User: The site on nucleoid-associated protein Tph_c29000, from the Terrabacteria group, poses a chemical problem: its helices mix flexible, oily methionines with polar and charged side chains, and a binder has to accommodate both.

The target is: MGFGNMQKMMKQVQKMQAEMARVQQELGDIHVEGSAGGGAVRVVSNCHQEIQEVKIDPAAIDPDDPSLLEDLVLTAVNEALKNARARASEELEKVTGGIKIPGLF

The starting minibinder, of 90 residues, is: SAEEEVRRLREILEKLERAKTPEEVKRILDELRGVVERVARDLPEDDARQLLGAFESTRRKFLEALKKTLEMAIRASMIFVKIVINFIEN

The two are predicted to dock like this:
């Protein structure tokens, strides 16, 4: 009785740890985007919140007013990071049904 | 009692769902350790060792994940807590 339950529990823990490790690795390959200024600045992040790419429309560059570009970049980066967190949460939810009775995922 | 510990585990799930910072998650995992240790005291020695080991292994992995994403650590911790609740109740 108790021994059978412990063996089942250890299997569930091991499966959960393996699934979470797999999802964590896969999140590095999932990309999301943030943008500002109607697309004048576009930022790509992966779901580890590592910025992969920044693209800036030259028309958004005003050497006499650098704060405009700074604001656009800040906005686009923050949006990309927010989207990375939301996407990571979404992917983790797909995995997290694992200990439902009778199911472990 | 087992019922009291399940109640505490359900409270831990609620705290994890609301957690907003790595420090909150770390404190909640310390609370979880306390519950796991009390549950382990009611088990045969080999089972107690396995439960405590599973908790520490899981805690270590989730704290490493916390460096990258708070949501991963929260979700993983909640799954572990649900596994423990199921073990106690069934």
């Amino acid at each position: 009785m108790g021994f059978g339950n412990m063996q089942k529990m250890m299997k569930q823990v091991q499966k959960m740890q393996a699934e979470m490790a797999r999802v964590q690795q896969e999140l590095g390959d999932i990309h999301v985007e943030g943008s500002a200024g109607g697309g004048a600045v576009r930022v790509v992040s992966n779901c580890h919140q590592e910025i992969q790419e920044v693209k800036i429309d030259p028309a958004a560059i005003d050497p006499d007013d650098p704060s405009l570009l700074e604001d656009l970049v800040l906005t686009a980066v923050n949006e990309a990071l927010k989207n990375a967190r939301a996407r990571a949460s979404e992917e983790l939810e797909k995995v997290t049904g694992g200990i439902k009775i009778p199911g472990l995922f | 009692s087992a019922e009291e510990e399940v109640r505490r585990l359900r409270e831990i799930l609620e705290k994890l769902e609301r957690a907003k910072t790595p420090e909150e998650v770390k404190r909640i995992l310390d609370e979880l350790r306390g519950v796991v240790e009390r549950v382990a005291r009611d088990l045969p020695e080999d089972d107690a060792r396995q439960l405590l080991g599973a908790f520490e292994s899981t805690r270590r992995k989730f704290l490493e994940a916390l460096k990258k994403t708070l949501e991963m650590a929260i979700r993983a911790s909640m799954i572990f807590v649900k596994i423990v609740i199921n073990f106690i109740e069934n």

How do they meet?

Expert: The binder's third and fourth helices lie along the target's stretch from Met6 to Gln24, and the fourth also reaches target Leu92, Glu93 and Thr96. All structures and binding changes here are computed predictions, not experimental observations. Every mutation is in the binder, and each mutant is compared with the baseline, meaning the best design so far.

User: What does K61E/F80A do?

Expert: Predicted binding is greatly reduced. In the baseline, binder Lys61 in helix 3 rests against target Gln17, and binder Phe80 in helix 4 covers target Val13 and Met16. The mutant has no reliable bound arrangement. Losing the ring plausibly uncovers a nonpolar patch, but the charge reversal could also contribute.

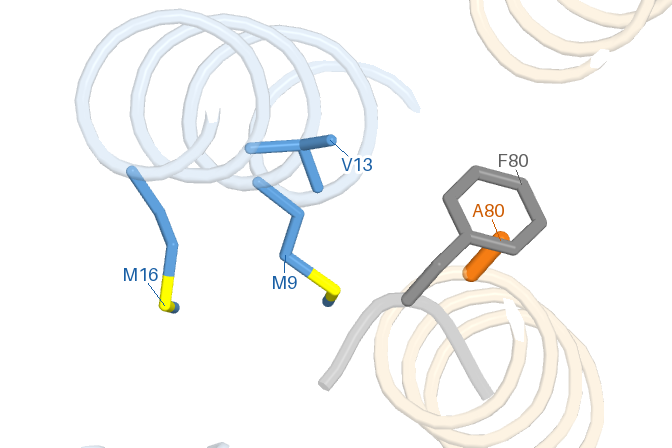
F80A is shown near target Met9, Val13 and Met16, with the old side chain gray, the new one orange and target residues blue. Here and below, any dashes link polar atoms that lie close in one sampled model; only those that persist from model to model count as bonds in the text.

User: What about F87Y?

Expert: Predicted binding is essentially unchanged, so the baseline keeps Phe87. This ring, late in helix 4, touches target Asn5, Met6 and Met9. Tyrosine retains those partners and adds target Phe3 and Gly4, with a backbone-to-backbone hydrogen bond to the latter. That bond needs no hydroxyl, and the added group appears merely tolerated.

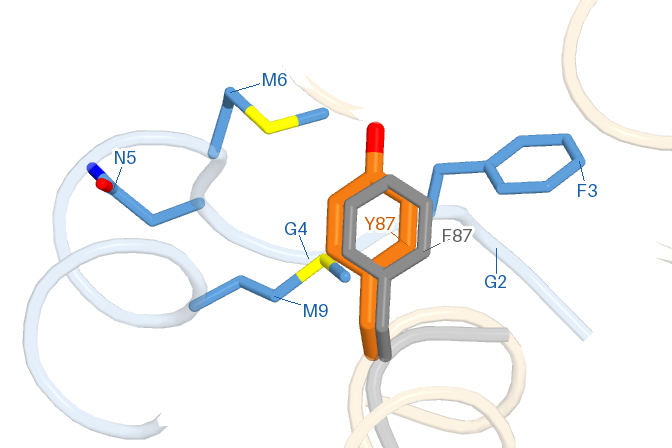
F87Y is shown with target Phe3, Gly4, Asn5, Met6 and Met9.

User: And F80D?

Expert: It sharply reduces predicted binding and is dropped. Phenylalanine lies against target Val13 and Met16, whereas the aspartate mutant cannot be placed with confidence. Because this mutation comes alone, it shows that binder position 80 matters, probably because a short, charged group is costly to bury against nonpolar side chains.

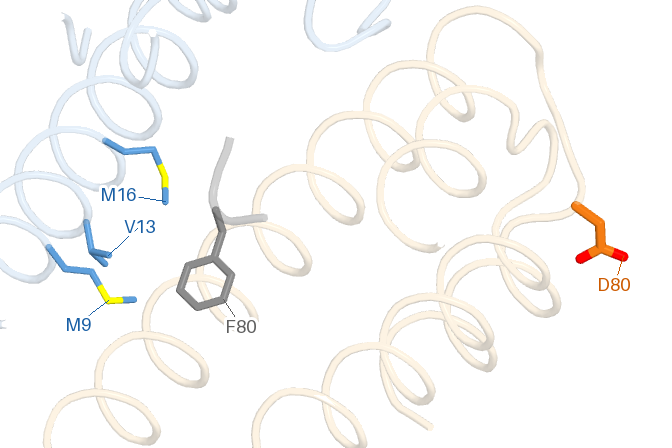
F80D is overlaid on the baseline's pose, beside target Met9, Val13 and Met16.

User: How does K61L fare?

Expert: Predicted binding is improved, and this mutant becomes the baseline. Lysine touches only target Gln17, while leucine also reaches target Met20. An uncharged side chain likely suits that methionine better, and the gain comes even though binder Ile83 loses contact with target Met9.

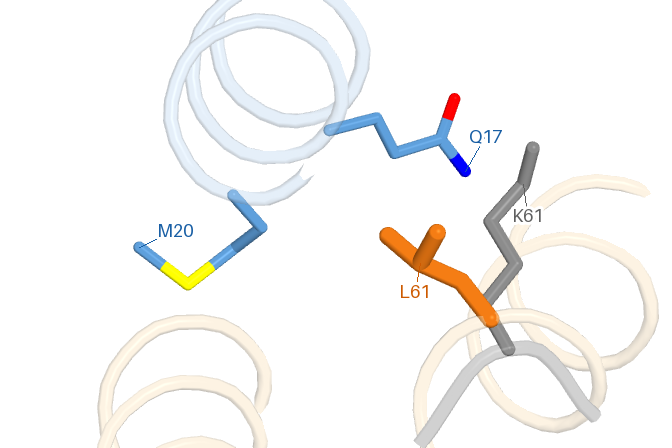
K61L is shown with target Gln17 and Met20.

User: What happens with N86E?

Expert: Predicted binding is reduced, so the binder keeps Asn86. This helix 4 asparagine leans on target Leu104; glutamate instead meets target Pro102 and forms a salt bridge with target Lys8. Binder Ile83 regains target Met9, but binder Leu61 and Phe62 lose target Met20 and Met16, respectively. The new charge pair may not repay that lost nonpolar packing.

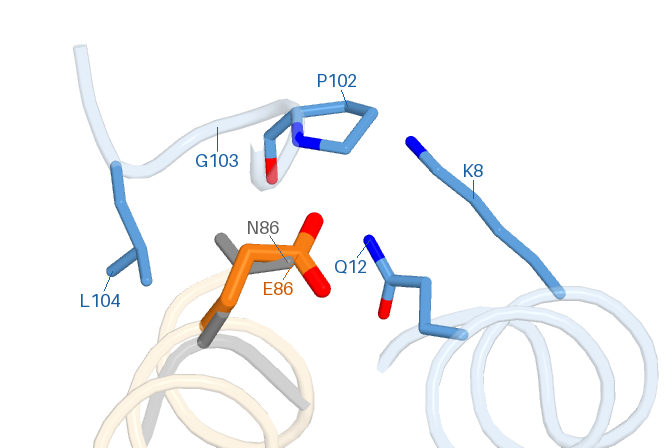
N86E is shown with target Lys8, Gln12, Pro102 and Leu104.

User: What does L61K/F87N give?

Expert: A large reduction in predicted binding, and neither mutation is kept. Binder Lys61 holds target Gln17 but gives up Met20. Binder Phe87 in this baseline spans target Phe3 through Met6, plus Met9; asparagine keeps only Met9 and trades the backbone bond with target Gly4 for a hydrogen bond to target Gln12. Binder Asp42 and Lys82 also lose target Phe3 and Phe105. Undoing K61L presumably explains part of the drop, and losing the ring may add to it.

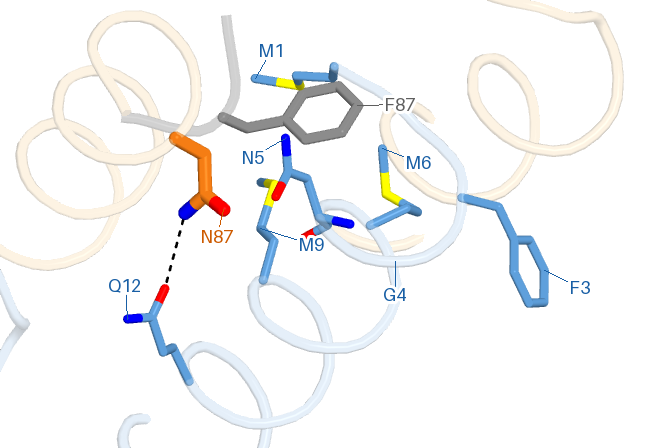
F87N is shown with target Phe3, Gly4, Asn5, Met6, Met9 and Gln12.

User: How about Q50F?

Expert: This reduces predicted binding, leaving the baseline as it is. Glutamine and phenylalanine both contact target Met6 from helix 3, so the ring finds no new partner. Binder Ile83 picks up target Met9, while binder Leu61 loses target Met20. The rigid bulk may shift the helix unfavorably.

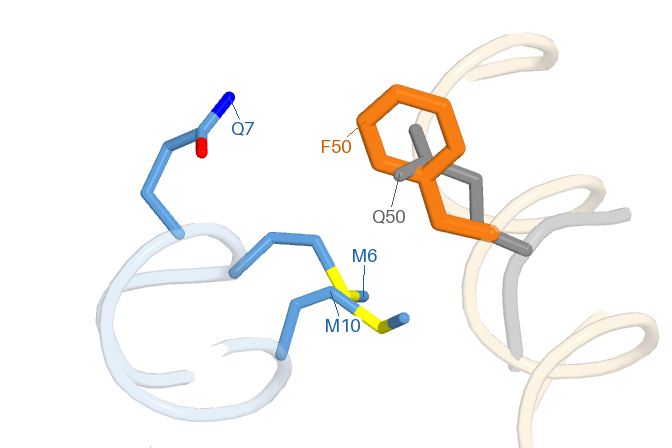
Q50F is shown with target Met6, Gln7 and Met10.

User: And D42M/F62L?

Expert: Predicted binding is improved, and both mutations enter the baseline. In helix 2, methionine touches target Phe3 as aspartate does, but without a charge beside the ring. In helix 3, leucine meets target Met20 where phenylalanine meets Met16. Binder Ala54 gains target Val13, while binder Phe80 and Lys82 lose target Met16 and Phe105. The helices may settle more comfortably, though neither mutation can be credited alone.

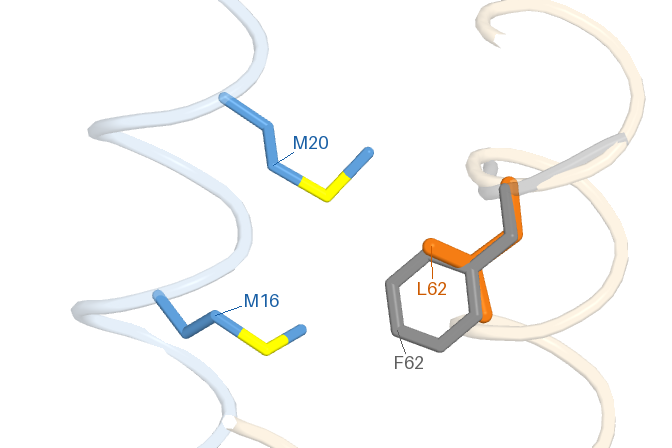
F62L is shown with target Met16 and Met20.

User: What is the effect of A76F?

Expert: It improves predicted binding and is carried forward. Alanine in helix 4 reaches only target Met20, whereas phenylalanine spans target Met16, Glu19, Met20 and Thr96. Nearby, binder Ile79 gains target Thr96, and binder Phe80 and Ile83 gain target Met16, although binder Met72 loses target Val23. The ring seems to fill space between target helices that a methyl group leaves open.

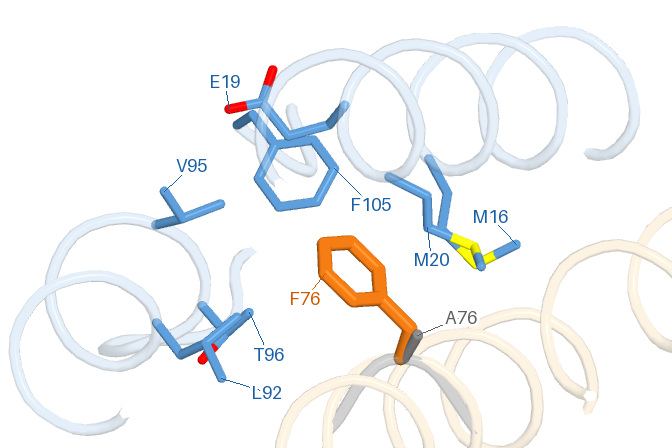
A76F is shown with target Met16, Glu19, Met20, Leu92 and Thr96.

User: What about A65S/N90Q?

Expert: Predicted binding stays about level, and neither is adopted. At position 65 in helix 3, alanine and serine alike only graze target Met20 and Gln24. At the binder's tip, asparagine brushes target Gly2 through Gly4, and glutamine extends that faint contact to target Asn5 and Lys8. Both sites appear too peripheral for such mild changes to matter.

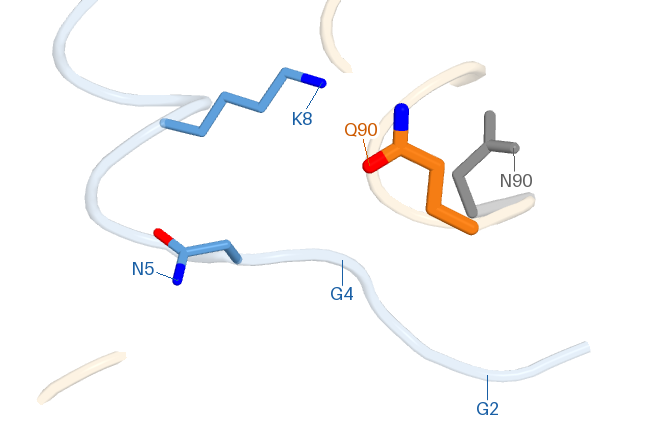
N90Q is shown with target Gly2, Gly4, Asn5 and Lys8.

User: How does M72L compare?

Expert: There is no clear change in predicted binding, so the binder retains Met72. Either side chain, early in helix 4, nestles against target Met20, Gln24 and Leu92, though the mutant's Ile79 loses target Ile99. Leucine's similar size and nonpolar character probably let it do the same job.

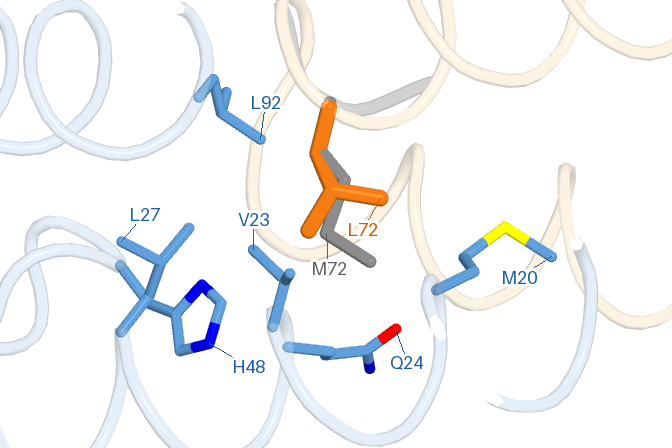
M72L is shown with target Met20, Val23, Gln24 and Leu92.

User: And Q50M/L61M?

Expert: The pair leaves predicted binding about the same, and the baseline stands. Binder Met50 keeps glutamine's contact with target Met6 and adds Met10. Binder Met61 touches target Gln17 and Met20, just as leucine does. Flexible nonpolar chains seem acceptable at both places, although opposing effects could cancel.

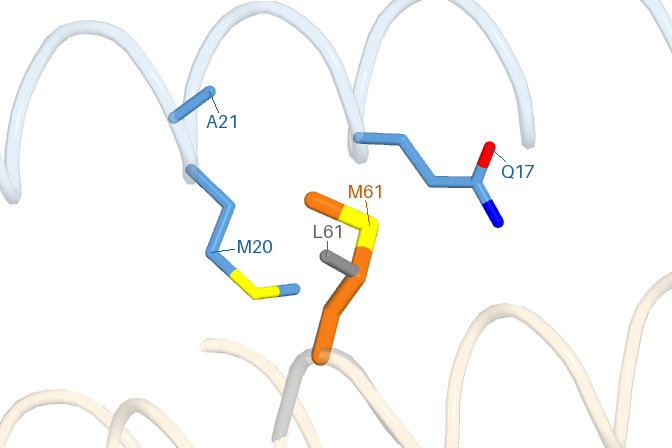
L61M is shown with target Gln17, Met20 and Ala21.

User: What comes of M42G/K82E?

Expert: Predicted binding is practically unchanged, and neither is kept. Glycine gives up methionine's contact with target Phe3, while position 82 in helix 4 touches target Ile101 with either charge. Binder Met42's packing therefore looks dispensable, hinting that the D42M/F62L gain comes from the leucine or from removing aspartate.

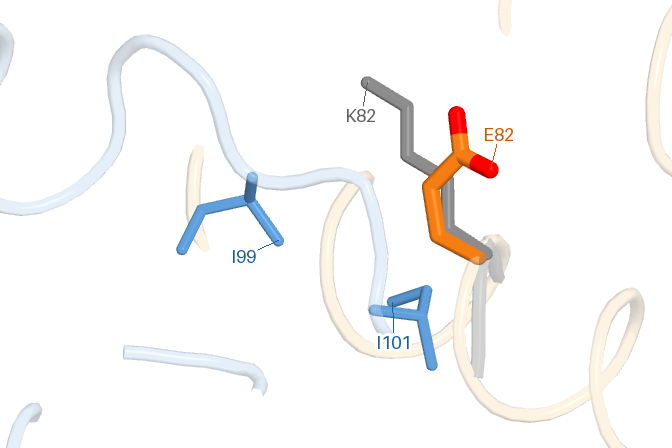
K82E is shown with target Ile99 and Ile101.

User: What does N90Q do by itself?

Expert: Predicted binding holds roughly steady, so the binder's Asn90 stays. The longer glutamine turns a glancing approach into a contact with target Gly4, while binder Val39 loses target Phe3. This small rearrangement near the chain ends apparently counts for little.

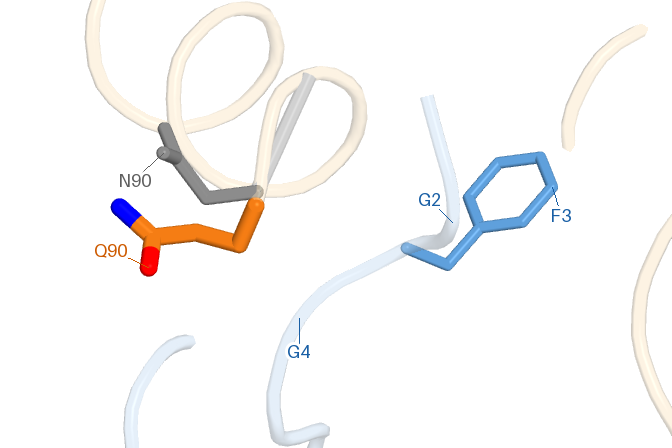
N90Q is shown with target Gly2, Phe3 and Gly4.

User: How about L61H/N86L?

Expert: It makes no appreciable difference to predicted binding and is not adopted. Binder His61 preserves leucine's contacts with target Gln17 and Met20, and binder Leu86 rests on target Ile101, as asparagine does in this baseline. Histidine is polar but usually neutral, so position 61 may need an uncharged group that reaches target Met20 more than it needs leucine specifically.

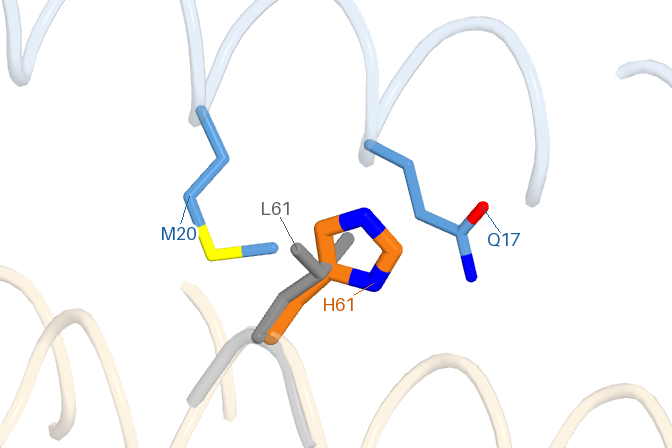
L61H is shown with target Gln17 and Met20.

User: What happens with F76R/I83H?

Expert: Predicted binding is severely reduced, and both are discarded. In the baseline, binder Phe76 sits among target Met16, Glu19, Met20 and Thr96, and binder Ile83 among target Gln12, Val13, Met16 and Leu104. No dependable complex emerges for the mutant. Charged or polar groups probably disrupt this largely nonpolar face of helix 4, but their separate effects are unknown.

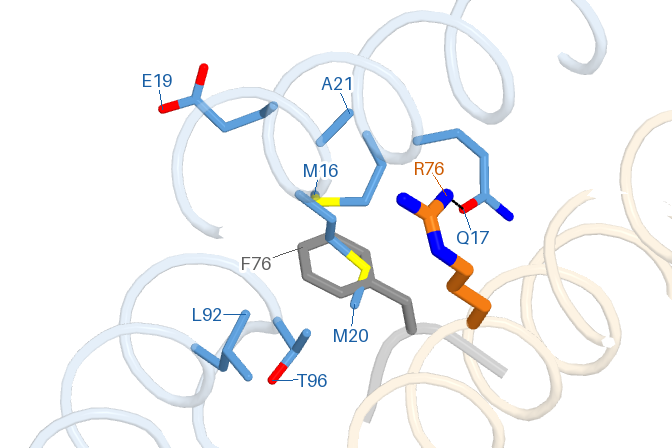
F76R is shown with target Met16, Glu19, Met20 and Thr96.

User: And K68R?

Expert: Predicted binding is effectively unchanged, so lysine remains. From the end of helix 3, both side chains lie against target His48 and form a salt bridge with target Glu50. Either positive group seems able to serve this polar spot.

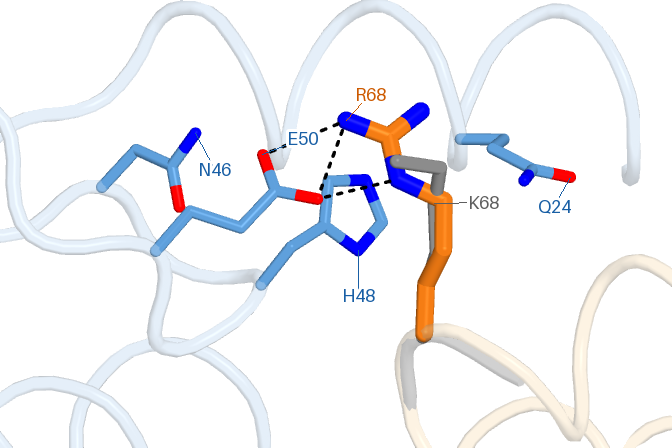
K68R is shown with target Gln24, Asn46, His48 and Glu50.

User: What does M72Y do?

Expert: Predicted binding is reduced, and methionine stays. Tyrosine keeps the contacts with target Met20, Gln24 and Leu92, adds target Val23 and hydrogen-bonds to the backbone of target Met20. Binder Phe76 also gains target Val23. These contacts do not explain the loss; crowding or the cost of burying a hydroxyl is possible.

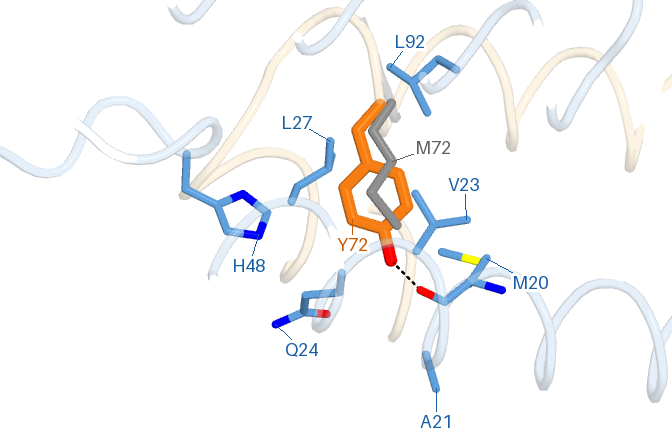
M72Y is shown with target Met20, Val23, Gln24 and Leu92.

User: Which design ranks best overall?

Expert: The one carrying D42M/K61L/F62L/A76F. Its predicted binding is greatly improved over the start, and its interface is modelled with confidence.

Its sequence is: SAEEEVRRLREILEKLERAKTPEEVKRILDELRGVVERVARMLPEDDARQLLGAFESTRRLLLEALKKTLEMAIRFSMIFVKIVINFIEN

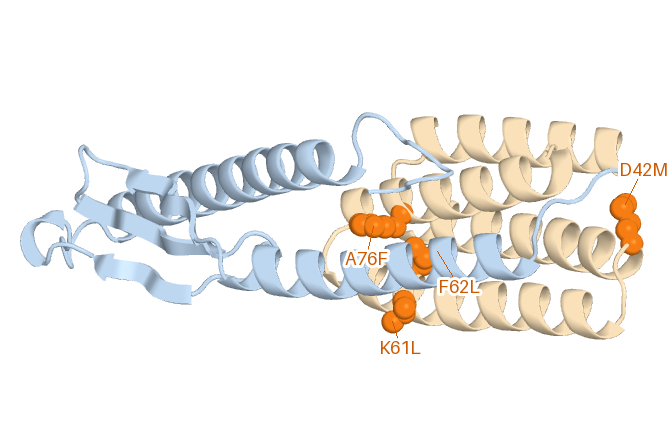
The whole final complex is shown with the target pale blue, the binder pale orange and side chains that differ from the start as orange spheres.

User: What does this target want from a binder?

Expert: The predictions favor a well-fitted nonpolar face over target Val13, Met16 and Met20. On the binder, the clearest cases are phenylalanine at 76 and 80 and an uncharged side chain such as leucine at 61. Binder Leu62, Ile83 and an aromatic ring at 87, against the target's N-terminal region, also look favorable, though their importance is inferred from paired mutations. Binder position 72 suits methionine or leucine.

Around that core, the modelled interface keeps polar partners: binder Ser57 and Thr58 hydrogen-bond to target Gln17, while binder Lys68 and Arg75 pair with target Glu50 and Glu93.

The predictions argue against charge in the nonpolar core, shrinking its rings at 76, 80 or 87, and giving the binder phenylalanine at 50, tyrosine at 72 or glutamate at 86. They favor side chains sized to fit the target's methionines over an extra hydrogen bond or salt bridge for its own sake.